Designing a nanobody against arsenate reductase

The target is arsenate reductase from Methanomicrobiales: MKQKVLFIGTNNAARTQMAEGYLRARYGDRYEACSAGIAPTALDPLAARMMGEIGVDISKQRAKDLALFDGKEMDYVVVLCAGGVCPMFPWAKETIHVDFPDPGRATGTPDKVMAAYRRSRDAVTAWLDGRFGVK

The starting nanobody, numbered sequentially along its chain, is: QVKLEESGGGLVQAGRSLRLSCAASEHLSSLFSMGWFRQAPGKERESVAVITISTGSTSYADSVKGRFTISRDNAKKTLYLQMNSLKPEDTAVYYCAARGYNSFKFGSWGQGTQVTVSS

Predicted starting complex, target first:
Amino acid sequence: MKQKVLFIGTNNAARTQMAEGYLRARYGDRYEACSAGIAPTALDPLAARMMGEIGVDISKQRAKDLALFDGKEMDYVVVLCAGGVCPMFPWAKETIHVDFPDPGRATGTPDKVMAAYRRSRDAVTAWLDGRFGVK
Amino acid sequence: QVKLEESGGGLVQAGRSLRLSCAASEHLSSLFSMGWFRQAPGKERESVAVITISTGSTSYADSVKGRFTISRDNAKKTLYLQMNSLKPEDTAVYYCAARGYNSFKFGSWGQGTQVTVSS
């Protein structure tokens, strides 16, 4: 039986979408991945592009409001927020707080922006490998 | 505390459409998000559709995606749910709800309007 993992962020646009896609693609035999935001926008196309570079297709994923998960029990909830004011998800068996670089704040040349997205992707995927990839 | 009042429910044949309305007692710009929720007999209440007021960003439950559309009219202080291609499984009491800027929860709820879809 797969364990359920919900990634919660603010916009559900980049970091949480990359996390959902990566966990599903690499560890989907053990985990059922989903993601949501408290102020959803849309899937970030640069995040999709960066995941495509490592063979993970997230192009069909969508930003979703956290309210769609009310009452749905999760084995793990991973909250991507810094500081003390984070959304509560009361249907989680375990809640994990983790902070990843926000690639949406990057400015500069296209190459610099892309590098920021790769750094964020690499931080997310490395963390997931360490947390969920170990047997 | 915003007051919410739903209308537009009723009995409708499968395949037909209904439009639900939710009148709010204050300007929608004072609210962070609004949504439609439903509860069928013997089932837990579930989220149907949510809209973030400032951005217009919308989210839908998989069971209604492509058939239902959430929208709002700021001038009329009204939230809408356009429900197309209705199925008997859509039969439920439909609730309008709102979330303020300082809350992660939908704290204001209407009394609900019954939607019954006959085959």
């Amino acid at each position: 039986m797969k364990q359920k993992v919900l990634f919660i962020g603010t916009n559900n646009a980049a970091r949480t979408q990359m996390a959902e896609g990566y966990l599903r693609a690499r560890y989907g035999d053990r985990y059922e991945a989903c993601s949501a935001g408290i102020a959803p926008t849309a899937l970030d196309p640069l995040a999709a592009r960066m995941m495509g570079e490592i063979g993970v297709d997230i192009s069909k994923q969508r930003a979703k409001d956290l309210a769609l998960f009310d009452g749905k029990e999760m084995d793990y909830v991973v909250v991507l927020c810094a500081g003390g004011v984070c959304p509560m998800f009361p249907w989680a068996k375990e809640t994990i707080h983790v902070d990843f670089p926000d690639p949406g704040r990057a400015t500069g040349t296209p190459d610099k922006v892309m590098a920021a997205y790769r750094r964020s992707r690499d931080a997310v995927t490395a963390w997931l490998d360490g947390r969920f990839g170990v047997k | 505390q915003v007051k919410l009042e739903e209308s537009g429910g009723g009995l409708v044949q499968a395949g037909r459409s209904l439009r639900l309305s939710c009148a709010a007692s204050e300007h929608l710009s004072s609210l962070f998000s609004m949504g439609w929720f439903r509860q069928a007999p013997g089932k837990e209440r579930e989220s149907v559709a949510v809209i973030t007021i400032s951005t217009g960003s919308t989210s839908y439950a998989d069971s209604v995606k492509g058939r239902f559309t959430i929208s709002r009219d700021n001038a009329k202080k009204t939230l809408y749910l356009q429900m197309n291609s209705l199925k008997p499984e859509d039969t439920a009491v439909y609730y309008c709800a709102a979330r303020g800027y300082n809350s992660f929860k939908f704290g204001s709820w209407g009394q609900g309007t019954q939607v019954t879809v006959s085959s």

All structures here are computer models, and the effects on binding are predicted from their interfaces rather than measured.

What does V50P+R99N+F104W do to the starting nanobody, the first baseline?

Prediction: The combination is severely damaging, leaving no reliable binding pose. In the baseline, Val50 in CDR2 packs against target Asp65. In CDR3, Arg99 hydrogen-bonds to the backbone of target Ile38, and Phe104 lies against the target's Ile38, Val85, Cys86 and Pro87. No single change can be blamed.

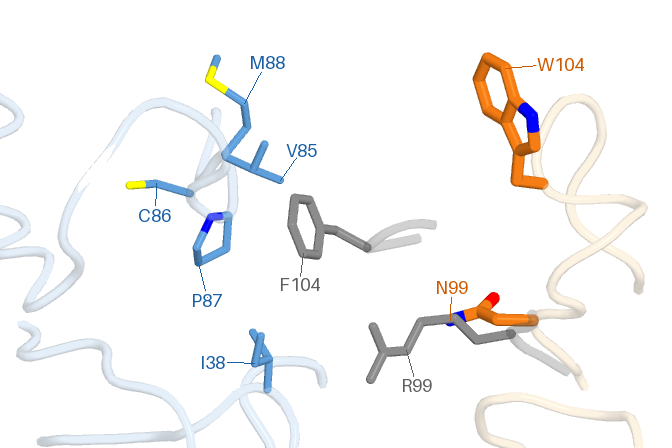
F104W and R99N are overlaid on the earlier pose near target Ile38 and Val85 to Met88, with old side chains gray, new ones orange and target residues blue. Each close-up shows one of several predicted models, with close polar atoms joined by dashes; the text follows the consensus of the predictions, so the two can differ.

How does F104Y fare?

Prediction: It gives a poorer predicted binder. The ring moves from the old hydrophobic patch to target Met88, perhaps because its added hydroxyl is awkward to bury. The binder's Arg99 gains a salt bridge with target Asp65 but loses its backbone hydrogen bond.

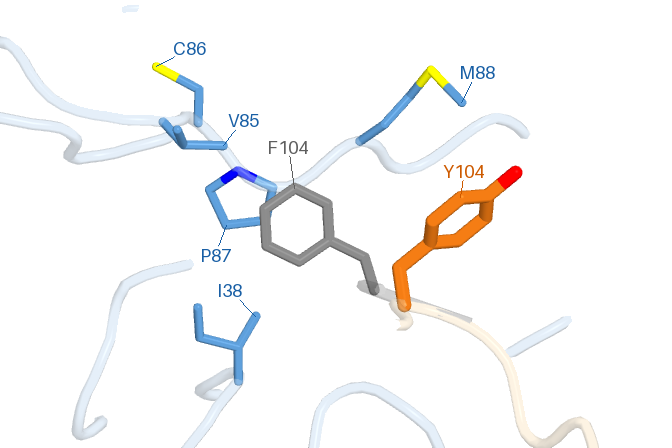
F104Y is shown with target Ile38 and Val85 to Met88.

What follows from F32W, in CDR1?

Prediction: A large loss is expected. Phe32 rests on target Ala39, whereas the tryptophan variant finds no dependable pose. The bigger ring may lack room beside this target loop.

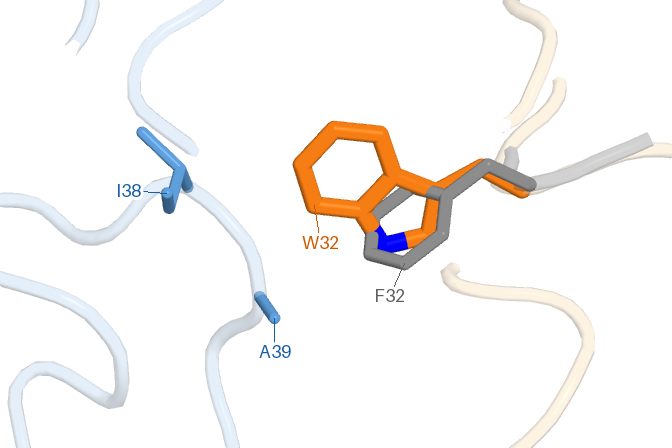
F32W is shown with target Ile38 and Ala39.

What is the effect of F106V, in CDR3?

Prediction: It is very damaging, and the model cannot place the binder with confidence. Phe106 packs against Ala67 in a target helix, which valine may be too short to reach.

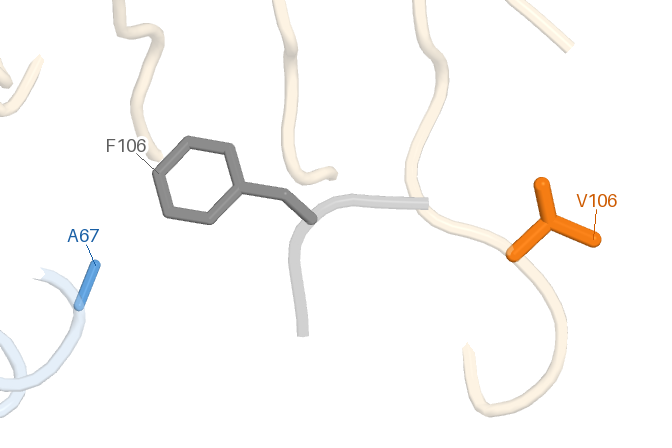
F106V is overlaid on the earlier pose beside target Ala67.

How does F32L+T52Y+S57T compare with the baseline?

Prediction: This is a much poorer predicted binder, with no convincing pose. Besides replacing the ring on target Ala39, it enlarges two CDR2 residues: Thr52, which grazes target Pro40 and Asp65, and Ser57, which hydrogen-bonds to the backbone of target Thr41. Their separate effects are unknown.

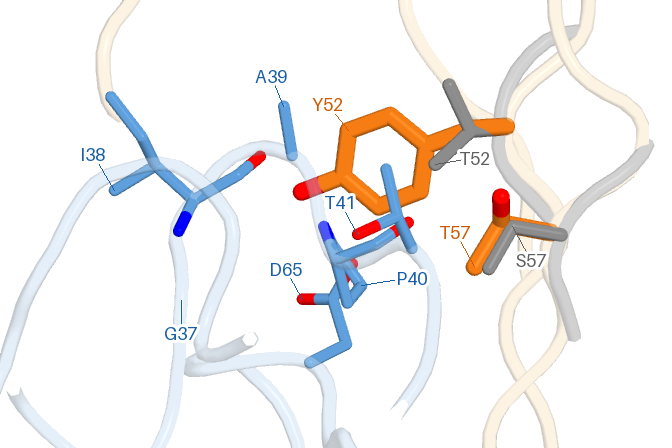
T52Y and S57T are overlaid on the earlier pose near target Gly37 to Thr41 and Asp65.

What about T52F alone?

Prediction: The loss is large, and the pose is again uncertain. Although Thr52 makes only light contact, the space between target Pro40 and Asp65 may be too narrow for an aromatic ring, which would also fit the tyrosine result.

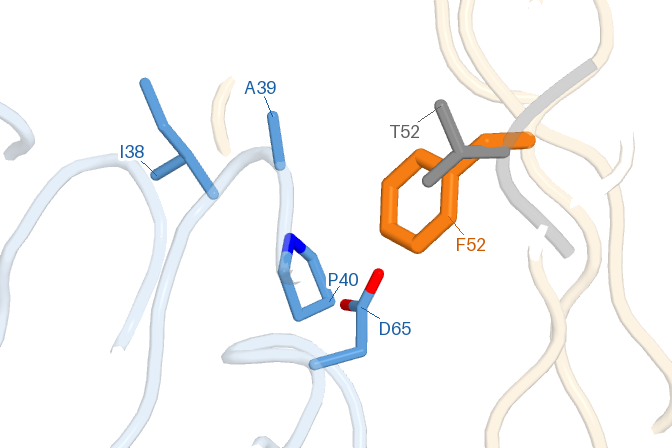
T52F is shown with target Ile38 to Pro40 and Asp65.

What happens with R99M?

Prediction: The change is highly damaging, and no trustworthy pose emerges. Methionine is long but uncharged, and its side chain cannot donate arginine's hydrogen bond to the backbone of target Ile38. That bond may help position CDR3.

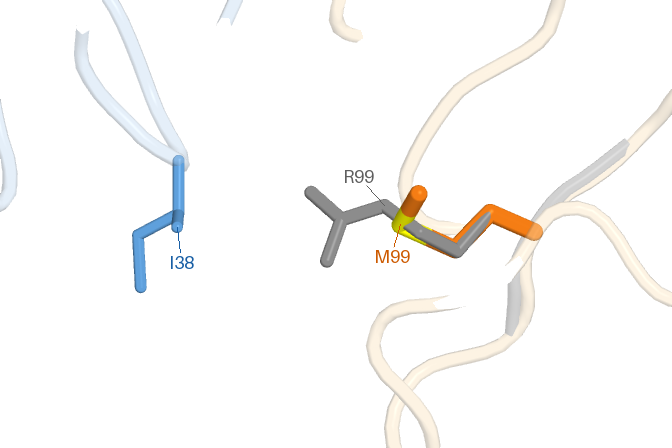
R99M is overlaid on the earlier pose beside target Ile38.

Where does S59N, in CDR2, leave the design?

Prediction: It becomes a far poorer predicted binder, without a settled pose. Ser59 nestles against the target's Lys64, Asp65 and Leu68 and hydrogen-bonds to the Asp65 backbone. Asparagine is also polar, but probably too large for the same geometry.

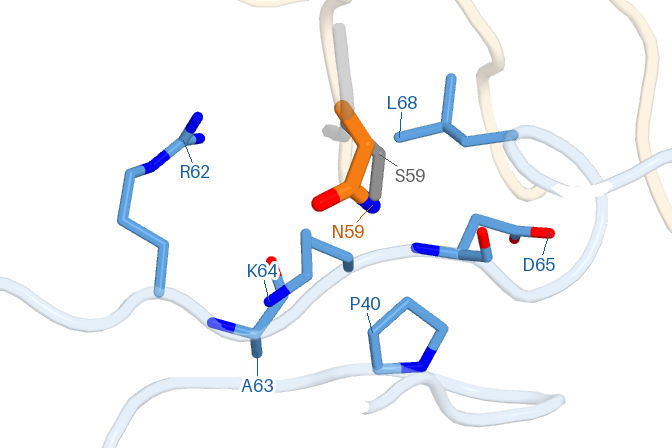
S59N is shown with target Pro40, Arg62 to Asp65 and Leu68.

What does F32I do?

Prediction: It is advantageous and becomes the baseline. Isoleucine only brushes target Ile38 and Ala39, but the binder's Thr52 now packs on Ala39, and Arg99 adds a salt bridge with target Asp65. The smaller side chain may let its neighbors settle closer.

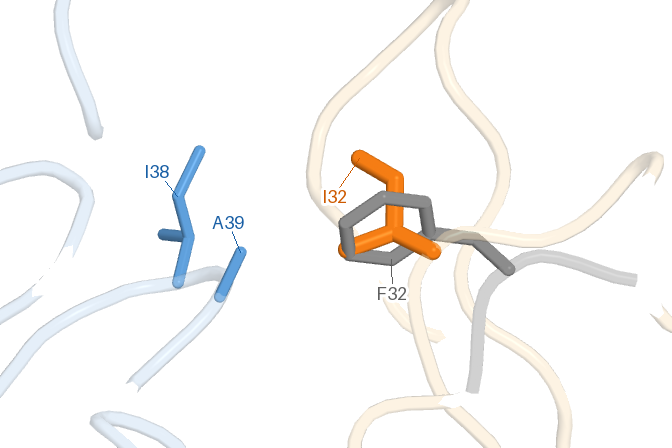
F32I is shown with target Ile38 and Ala39.

How does N102L, in CDR3, affect this baseline?

Prediction: It is tolerated, with no clear gain, and is not kept. Asn102 has no stable contact, while leucine packs against target Thr10 and Ile38. However, the binder's Phe104 trades target Ile38 and Val85 for Leu66, Met88 and Pro90, and Ser57 loses a hydrogen bond to the target Pro40 backbone. These effects may cancel.

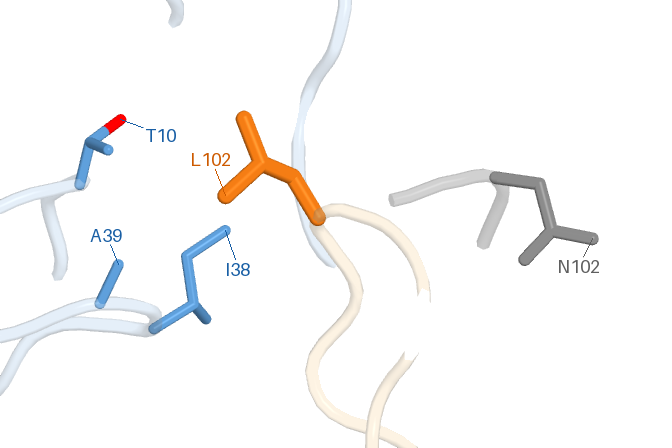
N102L is shown near target Thr10, Ile38 and Ala39, with the old binder overlaid on the new pose.

What comes of I32T?

Prediction: The result is a large loss. Threonine loses isoleucine's light touch on the target, and the binder's Phe104 shifts from target Ile38 and Val85 to Leu66, Met88 and Phe89. Both side chains are branched, so threonine's polarity or smaller size is the likely problem.

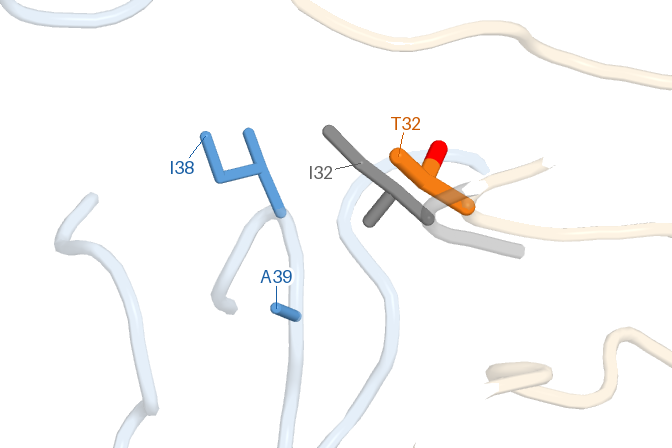
I32T is shown with target Ile38 and Ala39.

How does T55S+S57I+F104W perform?

Prediction: It yields a better predicted binder, and all three changes enter the baseline. In CDR2, Thr55 only skims target Pro40 and Thr41, whereas Ser55 hydrogen-bonds to the Pro40 backbone and packs on Thr41. Ile57 exchanges serine's backbone hydrogen bonds for packing along target Pro40, Thr41 and Ala42. Trp104 keeps target Ile38 and Val85, and its broader ring also reaches Pro87 and Met88. The credit cannot be divided.

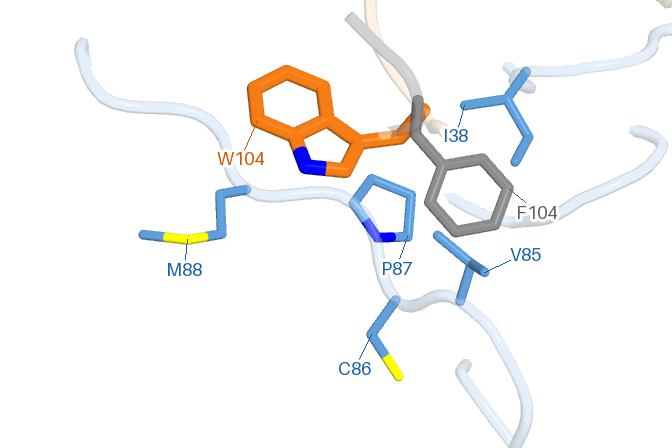
F104W is shown with target Ile38 and Val85 to Met88.

What does N102L do in this setting?

Prediction: Here it brings a gain and is carried forward. Asn102 merely grazes target Val85, but leucine packs against target Ile38, while the binder's Trp104 leaves target Val85 and Pro87 for Pro90 and Trp91. Leucine may pay off in this round because tryptophan suits that neighboring hydrophobic surface, though CDR2 has also changed since the earlier attempt.

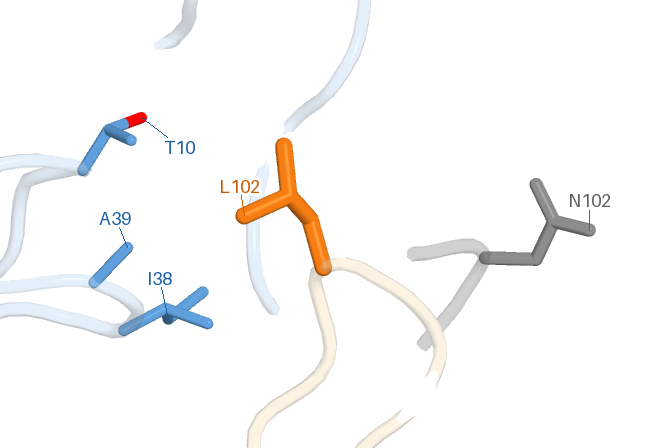
N102L is shown beside target Thr10, Ile38 and Ala39, with the previous binder overlaid on the new pose.

What is the effect of S103T, in CDR3?

Prediction: It is tolerated but makes little difference, so the baseline stays. Both residues sit at the edge of target Ile38, and the extra methyl group finds no new contact.

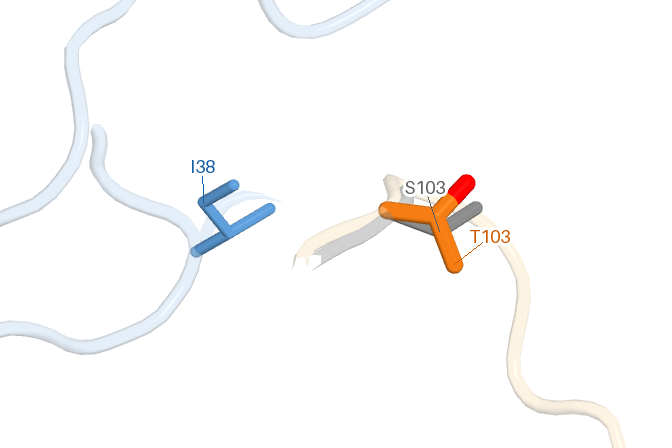
S103T is shown with target Ile38.

How does I32F+L102N+W104Y fare?

Prediction: It is severely damaging and leaves no credible pose. It replaces the binder's Ile32 on target Ala39, Leu102 on target Ile38, and Trp104 on the target's Met88, Pro90 and Trp91. Earlier rounds cast doubt on each replacement, but this one cannot separate them.

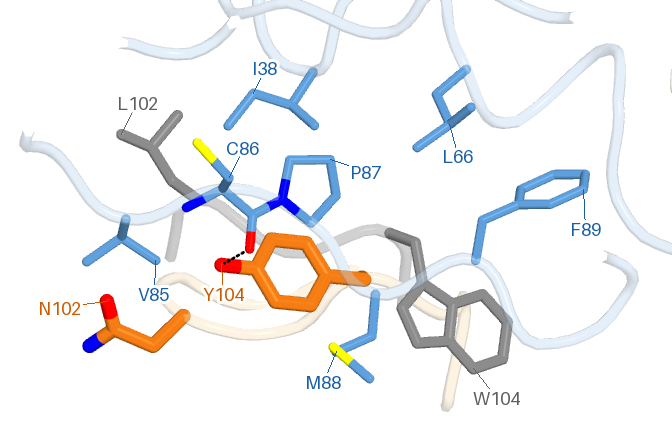
W104Y and L102N are shown with target Ile38, Leu66 and Val85 to Phe89.

The best design overall carries F32I+T55S+S57I+N102L+F104W and is a far better predicted binder than the start, with a confidently modelled interface: QVKLEESGGGLVQAGRSLRLSCAASEHLSSLISMGWFRQAPGKERESVAVITISSGITSYADSVKGRFTISRDNAKKTLYLQMNSLKPEDTAVYYCAARGYLSWKFGSWGQGTQVTVSS

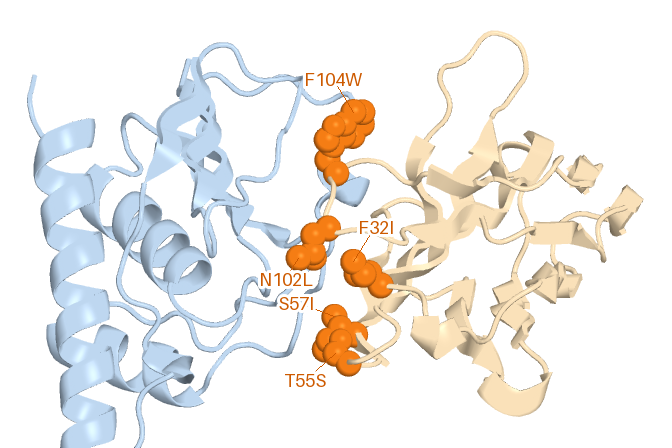
The final complex has the target in pale blue, the binder in pale orange and side chains that differ from the start as orange spheres.

Along the target loop from Ile38 to Ala42, the predictions favor compact hydrophobic side chains: isoleucine at binder position 32 and leucine at 102, the latter only in the later setting. Ser55 for a backbone hydrogen bond, Ile57 for packing, and Trp104, which ends up on the target's Met88, Pro90 and Trp91, are favored as a group.

They also favor keeping the binder's Arg99, which links the target's Ile38 backbone and acidic Asp65, the small Ser59 against the Asp65 backbone, and the Phe106 ring on target Ala67. Binder Val50 packs on target Asp65, and framework Phe37 and Ser47 meet the target helix at Ala67 and Leu68, though none of these is tested alone.

On the binder, the predictions argue against tryptophan or threonine at 32, an aromatic ring at 52, asparagine at 59, methionine at 99, tyrosine at 104 and valine at 106.